# Designing a minibinder against ATP phosphoribosyltransferase

This site on ATP phosphoribosyltransferase from Exiguobacterium posed a mixed chemical problem. Leucines and alanines lay beside loops with exposed backbone and a group of lysines and arginines, so a binder had to cover nonpolar surface without stranding polar groups away from water.

Target sequence: MKVAVAKGRIEKAARQFFVERDLPVWPEKRGRELTVQAGNHEFIFVKGDDVYKYVMHGAADVGIVGGDILREKTPGVLEVVDLPFGRCRMAVCGPKVRRNGTKKLKVASKYPNIAISHFASKRQNVEVIALNGSVELAPLTGLADCIVDIVETGATLAANDLEEYETIFSINAKFITSETALAEQPDELKAWIRKLSQEENA

Starting binder, 83 residues: MSEEMEKLIDKINNQEFKSPEEVLEITFEGVDFLKKHPEVSFEFISRLIKSKRKHIGLSMIDEVEDNLSEEQMKELYELALKQ

The predicted pose of the binder on its target:
């Protein structure tokens, strides 16, 4: 089975979880290699933003990626397991001294679709400014009034004199596949899903 | 390497910003540098946090978290709170 794994925090948590669930794993210190062979399995380590692309285009059979990426991109993949790691939340955040006005809010985010959808659901007219990252600079420089970003511990917010205004939704890692992979390898894929879905040792 | 790092830190510290966009542009120039030279990420960001460009340094942490340990990230945030 070819497995696309989001590099960084997801990769580290996924390895530990795969050990606990008696699934094939890669070396703890894999270096700079993009791929690792483990028996009949291949692990492909890519940026989180690219995991779903590998699955969609058949370069991987399955993927492990943050729920934030899937909510923003809404790709044509199957989310088959909610994984008990990579936990954080999508939130509206901004300066501790909030703006009280009638002017149109400017919202900066690297998740523009999530931001648009959230404020539309509140029937609030906002201007969404899409950024590639470093979004906490937007309120500090005056580019935006607030941001939509992920929050785990709040350390980045605290360091920048920002606070969480409201939670939009909770995030966790997801195990994803394609319809093609599910049709081609049903027994092996089901076995993985069973091991990943066990309630013990959470 | 050390010379290229020093030049970029000096540029970040001494540039006059005419707009928020210029702050973001120099920030991503720094992020791109750290992606090419991951081994200097902790030192580079530490120096910015200790400078008048603290907020630029802080904004890089999440962009290069793959280059940093959890302990290093915690240390950078603690350093920022002291400034």
């Amino acid at each position: 089975m070819k497995v696309a794994v989001a590099k960084g925090r997801i990769e580290k948590a996924a390895r530990q979880f795969f050990v606990e669930r008696d699934l094939p794993v890669w070396p703890e210190k894999r270096g700079r290699e993009l791929t690792v062979q483990a028996g009949n399995h291949e692990f492909i380590f890519v940026k989180g933003d690219d995991v779903y692309k590998y699955v969609m285009h058949g370069a991987a059979d399955v993927g492990i990626v943050g729920g934030d990426i899937l909510r923003e991109k809404t790709p044509g993949v199957l989310e088959v397991v909610d994984l008990p790691f990579g936990r954080c939340r999508m939130a509206v955040c901004g300066p501790k001294v909030r703006r009280n006005g009638t002017k149109k809010l400017k919202v900066a985010s690297k998740y523009p679709n999530i931001a648009i959808s959230h404020f539309a659901s509140k029937r609030q007219n906002v201007e969404v400014i899409a950024l590639n990252g470093s979004v906490e600079l937007a309120p500090l420089t005056g580019l935006a009034d607030c941001i939509v970003d992920i929050v785990e511990t709040g350390a980045t917010l605290a360091a920048n004199d920002l606070e969480e205004y409201e939670t939009i939704f909770s995030i966790n890692a997801k195990f994803i596949t394609s319809e093609t992979a599910l049709a081609e390898q049903p027994d092996e894929l089901k076995a993985w899903i069973r091991k990943l879905s066990q309630e013990e040792n959470a | 390497m050390s010379e290229e790092m020093e030049k970029l830190i000096d540029k970040i510290n001494n540039q006059e910003f005419k707009s928020p966009e210029e702050v973001l542009e120099i920030t991503f120039e720094g992020v791109d540098f750290l992606k090419k030279h991951p081994e200097v990420s902790f030192e580079f960001i530490s120096r910015l946090i200790k400078s008048k460009r603290k907020h630029i340094g802080l904004s890089m942490i999440d962009e290069v978290e793959d280059n940093l340990s959890e302990e290093q990230m915690k240390e950078l945030y603690e350093l920022a709170l002291k400034q």

All structures were computed, and every verdict on binding came from a prediction about the interface, not from a measurement. Each variant was built on the running best, initially the starting design. Mutated residues belong to the binder, and the residues they contact belong to the target.

## Proline 20 to glutamate

Pro20, in the binder's second helix, rested against target Thr141 and Leu143. The mutation was predicted to be deleterious. No reliable binding arrangement emerged, perhaps because a charge suited this largely nonpolar spot poorly.

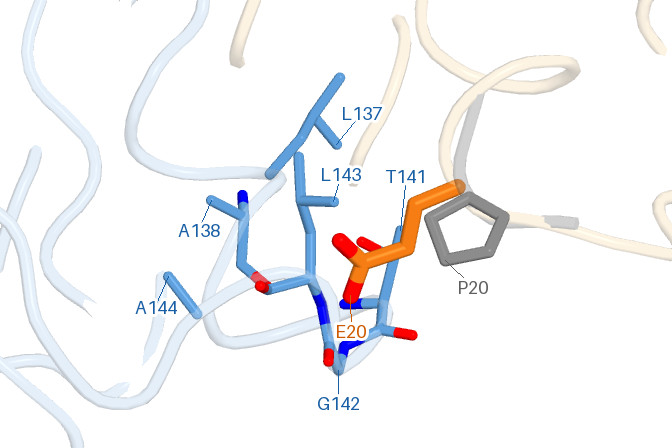
Proline 20 to glutamate, overlaid on the earlier pose near target Thr141 and Leu143, with the old side chain gray, the new one orange and target residues blue. Here and below, any dashes link polar atoms that lie close in one sampled model; the text goes by what most predictions agree on, which may be fewer bonds.

## Valine 23 to methionine and glutamate 65 to valine

Val23 contacted target Thr141, while Glu65 grazed target Arg9. This pair was predicted to be deleterious. The binder could not be placed with confidence, leaving the cause unclear.

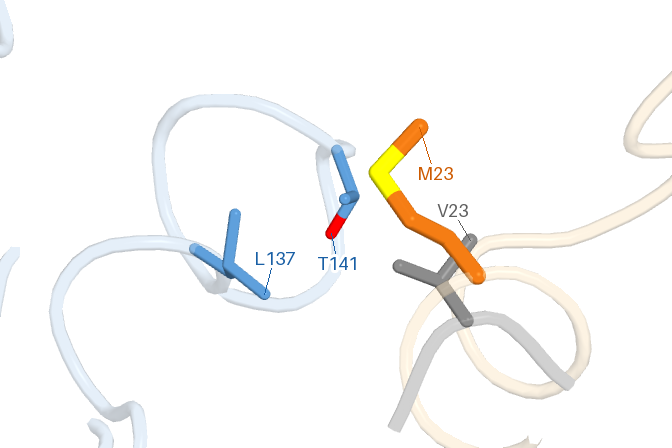
Valine 23 to methionine, beside target Leu137 and Thr141.

## Leucine 24 to phenylalanine and aspartate 66 to tryptophan

Leu24 lay against target Leu131 and Leu137; Asp66, in the fourth helix, only brushed target Lys7 and Gly8. Together the mutations were predicted to be strongly beneficial, and the variant became the running best.

Phe24 kept both leucine contacts and added Ser134, Ala138 and Leu143, while Trp66 settled against target Lys7. The phenyl ring probably filled the nonpolar patch more completely, and an indole can cover a lysine's hydrocarbon stem. Their separate contributions were unresolved.

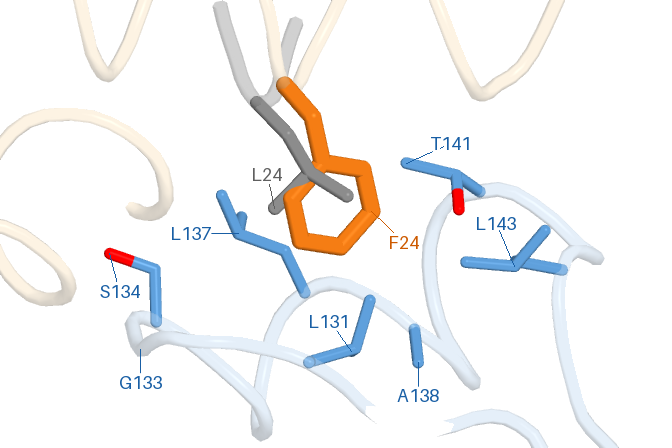
Leucine 24 to phenylalanine, among target Leu131, Leu137, Ala138 and Leu143.

## Phenylalanine 24 to glutamine and serine 59 to tryptophan

Phe24 occupied the leucine patch, and Ser59 sat against target Ser134, Glu136 and Leu137, with a backbone hydrogen bond to Ser134. The predicted effect was strongly deleterious. No dependable complex was found; lost nonpolar contact and crowding at position 59 were both plausible causes.

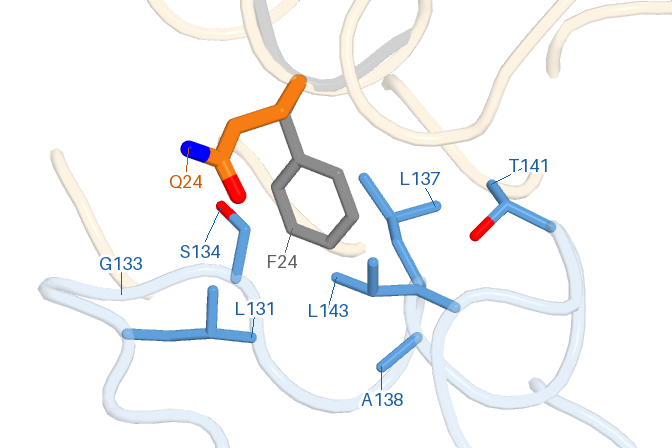
Phenylalanine 24 to glutamine, overlaid on the earlier pose near target Leu131, Leu137 and Leu143.

## Threonine 27 to tryptophan and leucine 58 to valine

Thr27 touched target Leu137, and Leu58 touched Ala159. The variant was predicted to be strongly deleterious. Trp27 additionally reached Gly133 and Ser134, and Val58 reached Asn160, but binder Phe28 lost Gly133, and Ser59 lost its packing and backbone hydrogen bond with Ser134. The bulky indole may have pushed its neighbours off this target loop.

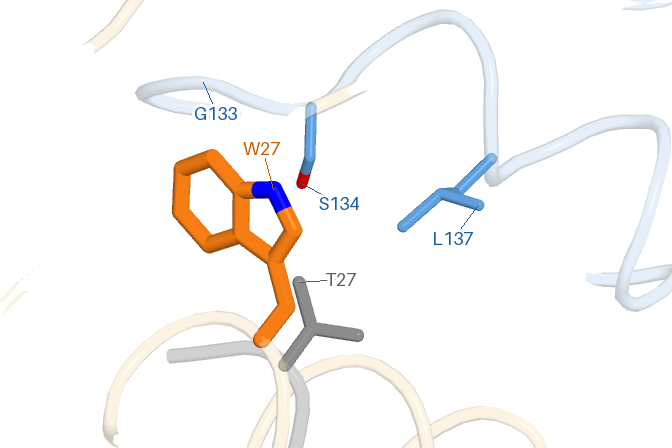
Threonine 27 to tryptophan, beside target Gly133, Ser134 and Leu137.

## Arginine 53 to histidine and glutamate 70 to lysine

Arg53, in a binder loop, had no lasting target contact, and Glu70 skimmed target Arg9 and Lys12. Changing both was predicted to be highly deleterious. The binder's placement became uncertain, possibly because Lys70 brought positive charge toward two basic residues.

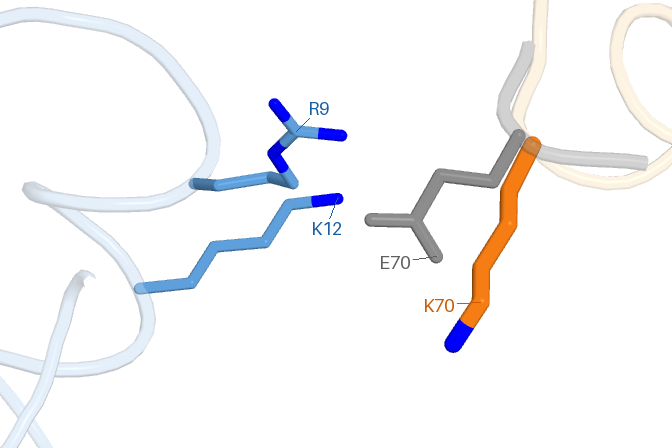
Glutamate 70 to lysine, overlaid on the earlier pose near target Arg9 and Lys12.

## Phenylalanine 24 to tyrosine and alanine 80 to glutamine

Phe24 covered the leucine patch, while Ala80 scarcely reached target Ala159. A deleterious effect was predicted. Tyr24 kept the ring's contacts and hydrogen-bonded to the backbone of Ser134 and Ala138; Gln80 met Ala159, which binder Leu58 lost. The new bonds may not have repaid the cost of removing a hydroxyl from water.

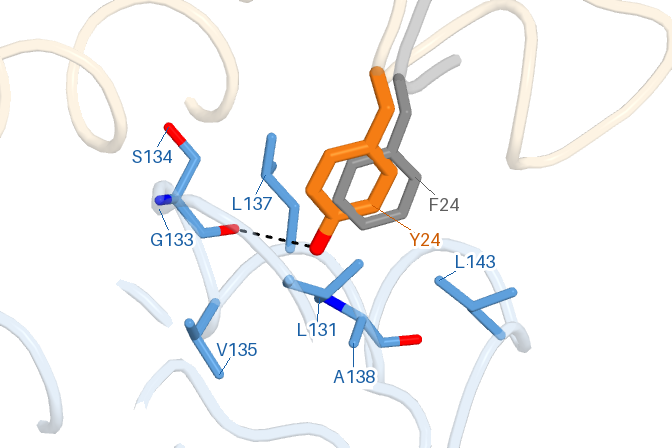
Phenylalanine 24 to tyrosine, with target Ser134, Leu137 and Ala138.

## Glutamate 16 to asparagine and phenylalanine 24 to glutamine

Glu16 made no persistent contact, whereas Phe24 lay among the target's leucines. The combination was predicted to be deleterious. Asn16 stayed unengaged, and Gln24 traded the ring's packing for a hydrogen bond to the Ser134 backbone, probably a poor exchange. Binder Tyr77 also lost Ala155.

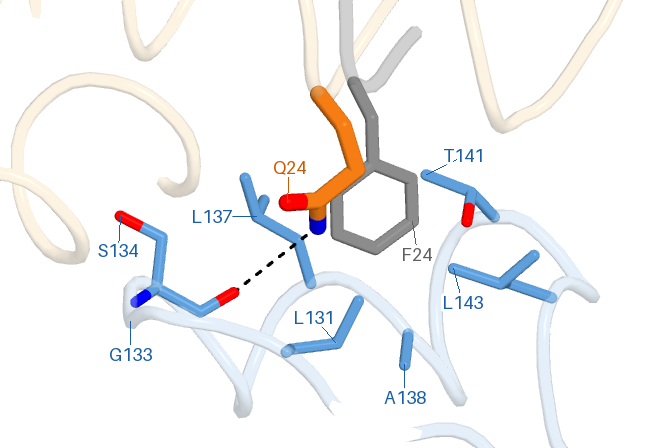
Phenylalanine 24 to glutamine, with target Leu131, Ser134 and Leu137.

## Valine 31 to isoleucine

Val31, in the second helix, had no regular partner on the target. This mutation was predicted to be beneficial and joined the running best. Ile31 only grazed Ser134, and binder Tyr77 lost Ala155, so the contacts did not explain the gain.

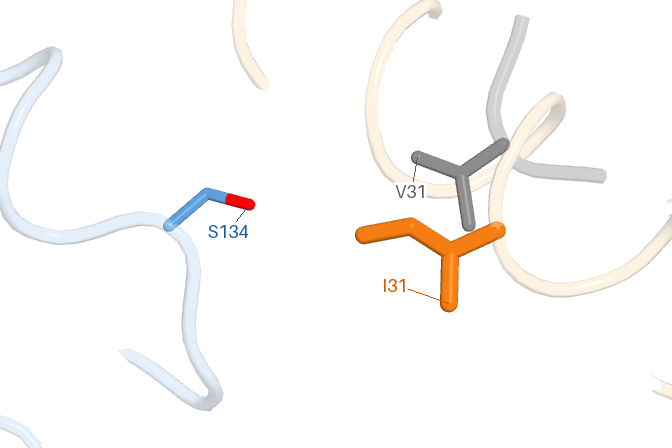
Valine 31 to isoleucine, near target Ser134.

## Lysine 35 to aspartate and serine 59 to alanine

Lys35 sat near the like charge of target Lys47. Ser59 touched Ser134 and Leu137 and hydrogen-bonded to the former. Predicted to be beneficial, the pair was carried forward.

Asp35 formed a salt bridge with target Lys47, likely turning repulsion into attraction. Ala59 gave up the side-chain hydrogen bond but kept the backbone one and the packing, suggesting that the hydroxyl was dispensable. Binder Trp66 also gained target Lys47, and Tyr77 regained Ala155.

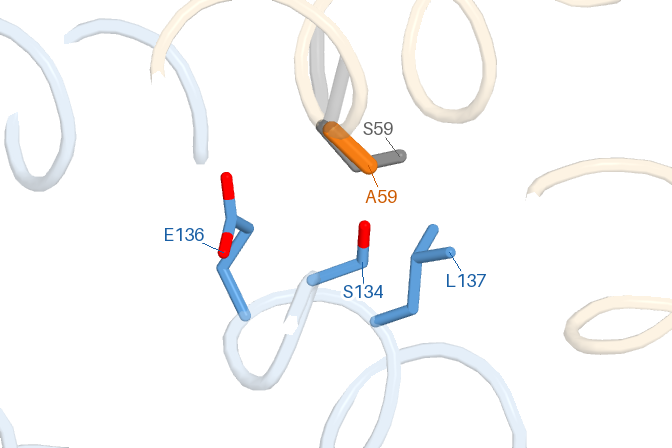
Serine 59 to alanine, against target Ser134, Glu136 and Leu137.

## Lysine 54 to arginine and leucine 58 to phenylalanine

Lys54 brushed target Ala159, on which Leu58 rested. These mutations were predicted to be strongly deleterious. Yet Arg54 hydrogen-bonded to the Ala159 backbone, and Phe58 spread across Thr156, Ala159 and Asn160. The added contacts did not account for the result.

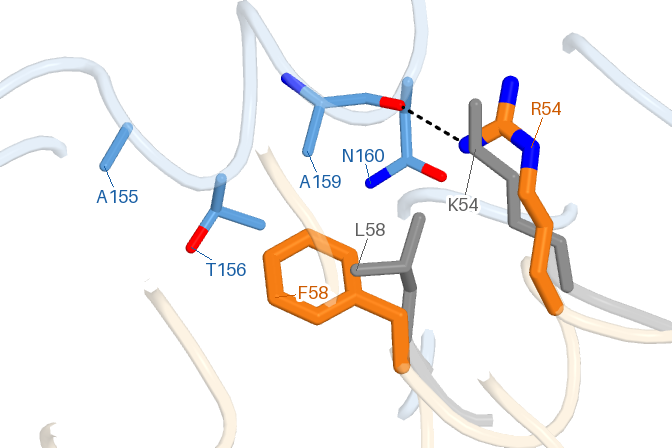
Leucine 58 to phenylalanine and lysine 54 to arginine, near target Thr156, Ala159 and Asn160.

## Arginine 53 to tyrosine and tryptophan 66 to aspartate

Arg53 lacked a stable target partner, while Trp66 lay against target Lys7 and Lys47. The prediction was a strongly deleterious change. Tyr53 remained unengaged, Asp66 hardly reached target Lys7 and Gly8, and binder Asp35 lost its salt bridge. Removing the indole was the likelier cause, although an indirect role for Arg53 could not be excluded.

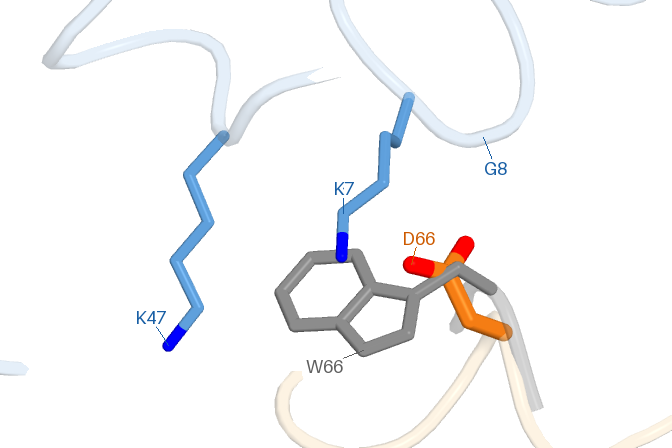
Tryptophan 66 to aspartate, beside target Lys7, Gly8 and Lys47.

## Phenylalanine 28 to leucine and alanine 59 to leucine

Phe28 covered target Asn132 and Gly133, and Ala59 nestled against Ser134 and Leu137. The two leucines were predicted to be highly deleterious. No trustworthy arrangement resulted. Leucine may have been too large at position 59, or a poor substitute for a flat ring over glycine.

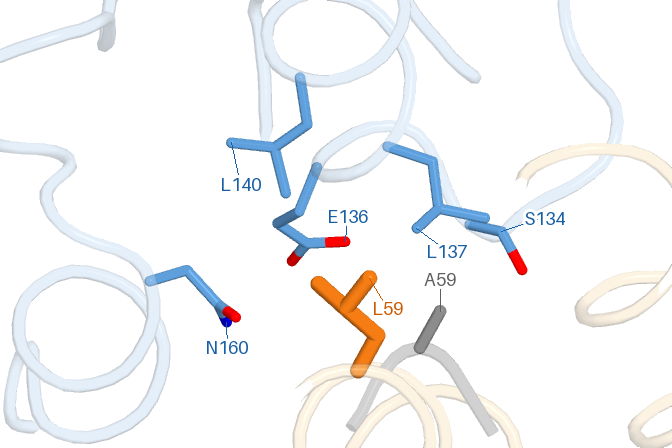
Alanine 59 to leucine, near target Ser134, Glu136 and Leu137.

## Isoleucine 56 to leucine and alanine 59 to isoleucine

Ile56 lightly touched target Leu137, while Ala59 held its backbone hydrogen bond to Ser134. This variant was predicted to be strongly deleterious and could not be positioned reliably. Every bulky replacement at position 59 had fared this way, suggesting limited room, though each came with a second mutation.

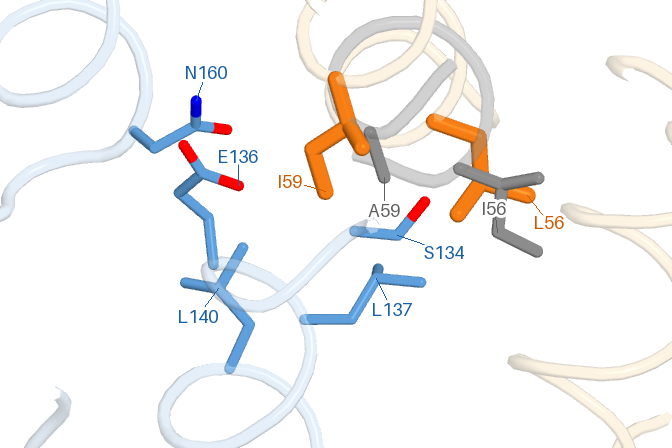
Alanine 59 to isoleucine and isoleucine 56 to leucine, near target Ser134, Leu137 and Leu140.

## Glutamate 63 to threonine and leucine 81 to methionine

Glu63 lay over target Gly133 and hydrogen-bonded to the Ser134 backbone; Leu81 skimmed Ala158 and Ala159. A strongly deleterious effect was predicted. Met81 contacted Ala159, but Thr63 lost the hydrogen bond, and binder Asp35 lost its salt bridge. Threonine was probably too short to hold the loop.

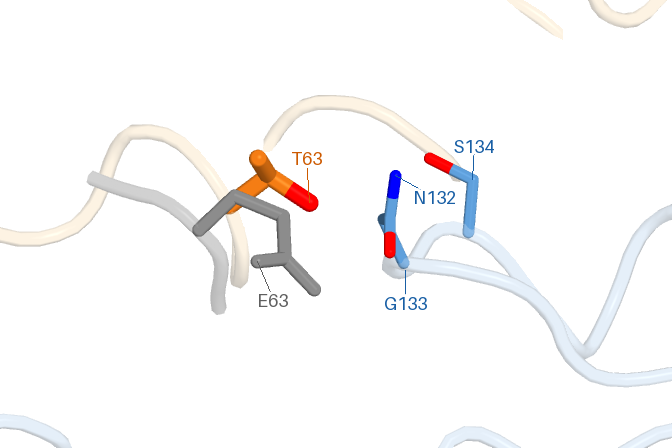
Glutamate 63 to threonine, beside target Asn132, Gly133 and Ser134.

## Proline 38 to aspartate and histidine 55 to isoleucine

Pro38, in the third helix, leaned on target Arg32. His55 touched Leu140 and hydrogen-bonded to Asn160. The pair was predicted to be beneficial and entered the running best.

Asp38 formed a salt bridge with target Arg32. Ile55 gave up the hydrogen bond but contacted both Leu137 and Leu140, and binder Val23 also reached Leu137. Better matching of charge and nonpolar surface apparently outweighed the losses, which included a salt bridge between binder Glu65 and target Arg9.

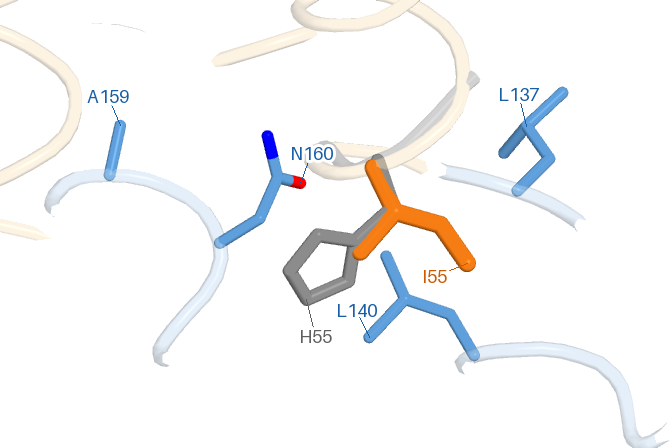
Histidine 55 to isoleucine, with target Leu137, Leu140 and Asn160.

## Leucine 58 to methionine and leucine 81 to lysine

Leu58 rested on target Ala159, and Leu81 grazed Ala158 and Ala159. Replacing them was predicted to be deleterious. Met58 kept Ala159, Lys81 found no steady partner, and binder Val23 and Glu65 lost target Leu137 and Gly8, respectively. The binder may have shifted slightly.

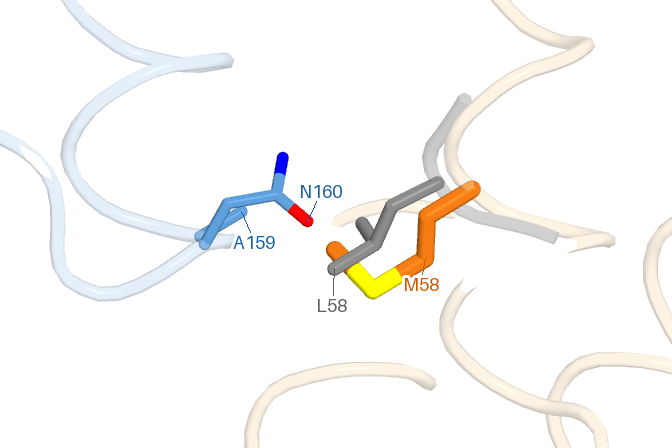
Leucine 58 to methionine, beside target Ala159 and Asn160.

## Isoleucine 56 to leucine and glutamate 65 to aspartate

Ile56 brushed target Leu137, while Glu65 lay along target Gly8 and Arg9, hydrogen-bonding to the latter's backbone. The mutations were predicted to be deleterious. Leu56 still brushed Leu137, but Asp65 lost its contacts, probably because it was one methylene shorter. Binder Val23 and Ile55 also slipped off Leu137.

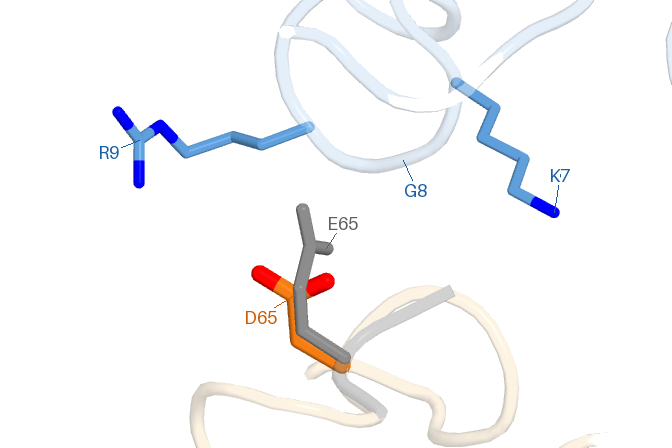
Glutamate 65 to aspartate, near target Lys7, Gly8 and Arg9.

## The final design and the target's preferences

The overall best was the variant that introduced Asp38 and Ile55, which also carried Phe24, Ile31, Asp35, Ala59 and Trp66. Its modelled interface was confident, and it was predicted to bind far better than the start.

Final sequence: MSEEMEKLIDKINNQEFKSPEEVFEITFEGIDFLDKHDEVSFEFISRLIKSKRKIIGLAMIDEVEWNLSEEQMKELYELALKQ

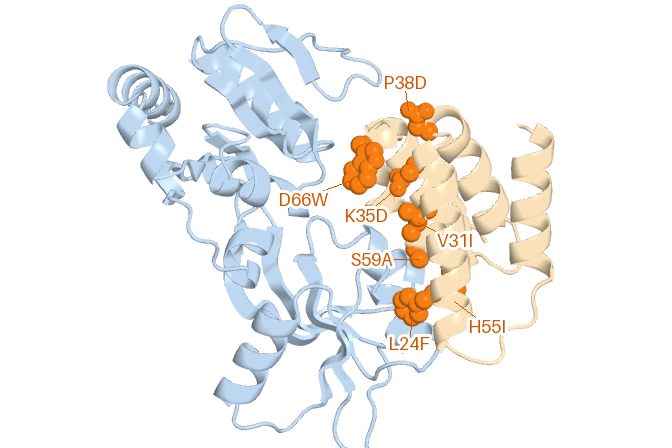
The final complex, with the target pale blue, the binder pale orange and side chains that differ from the start as orange spheres.

The predictions favored a nonpolar centre, with phenylalanine at binder position 24 among the target's leucines, isoleucine at 55 against Leu137 and Leu140, and Pro20 and Val23 alongside. At the target loop around Ser134, they favored a small residue at 59 and a glutamate at 63 long enough to reach the backbone. Toward the target's basic residues, they favored aspartates at 35 and 38, glutamate at 65 and tryptophan at 66. Binder Leu58 and Tyr77 covered the target helix bearing Thr156 and Ala159.

The predictions argued against polar groups at 24, bulk at 27 or 59, replacing Leu58, shortening 63 or 65, and positive charge facing the lysines and arginines. Most of these preferences were inferred from paired mutations; isoleucine at 31 was the only predicted gain isolated by a single change.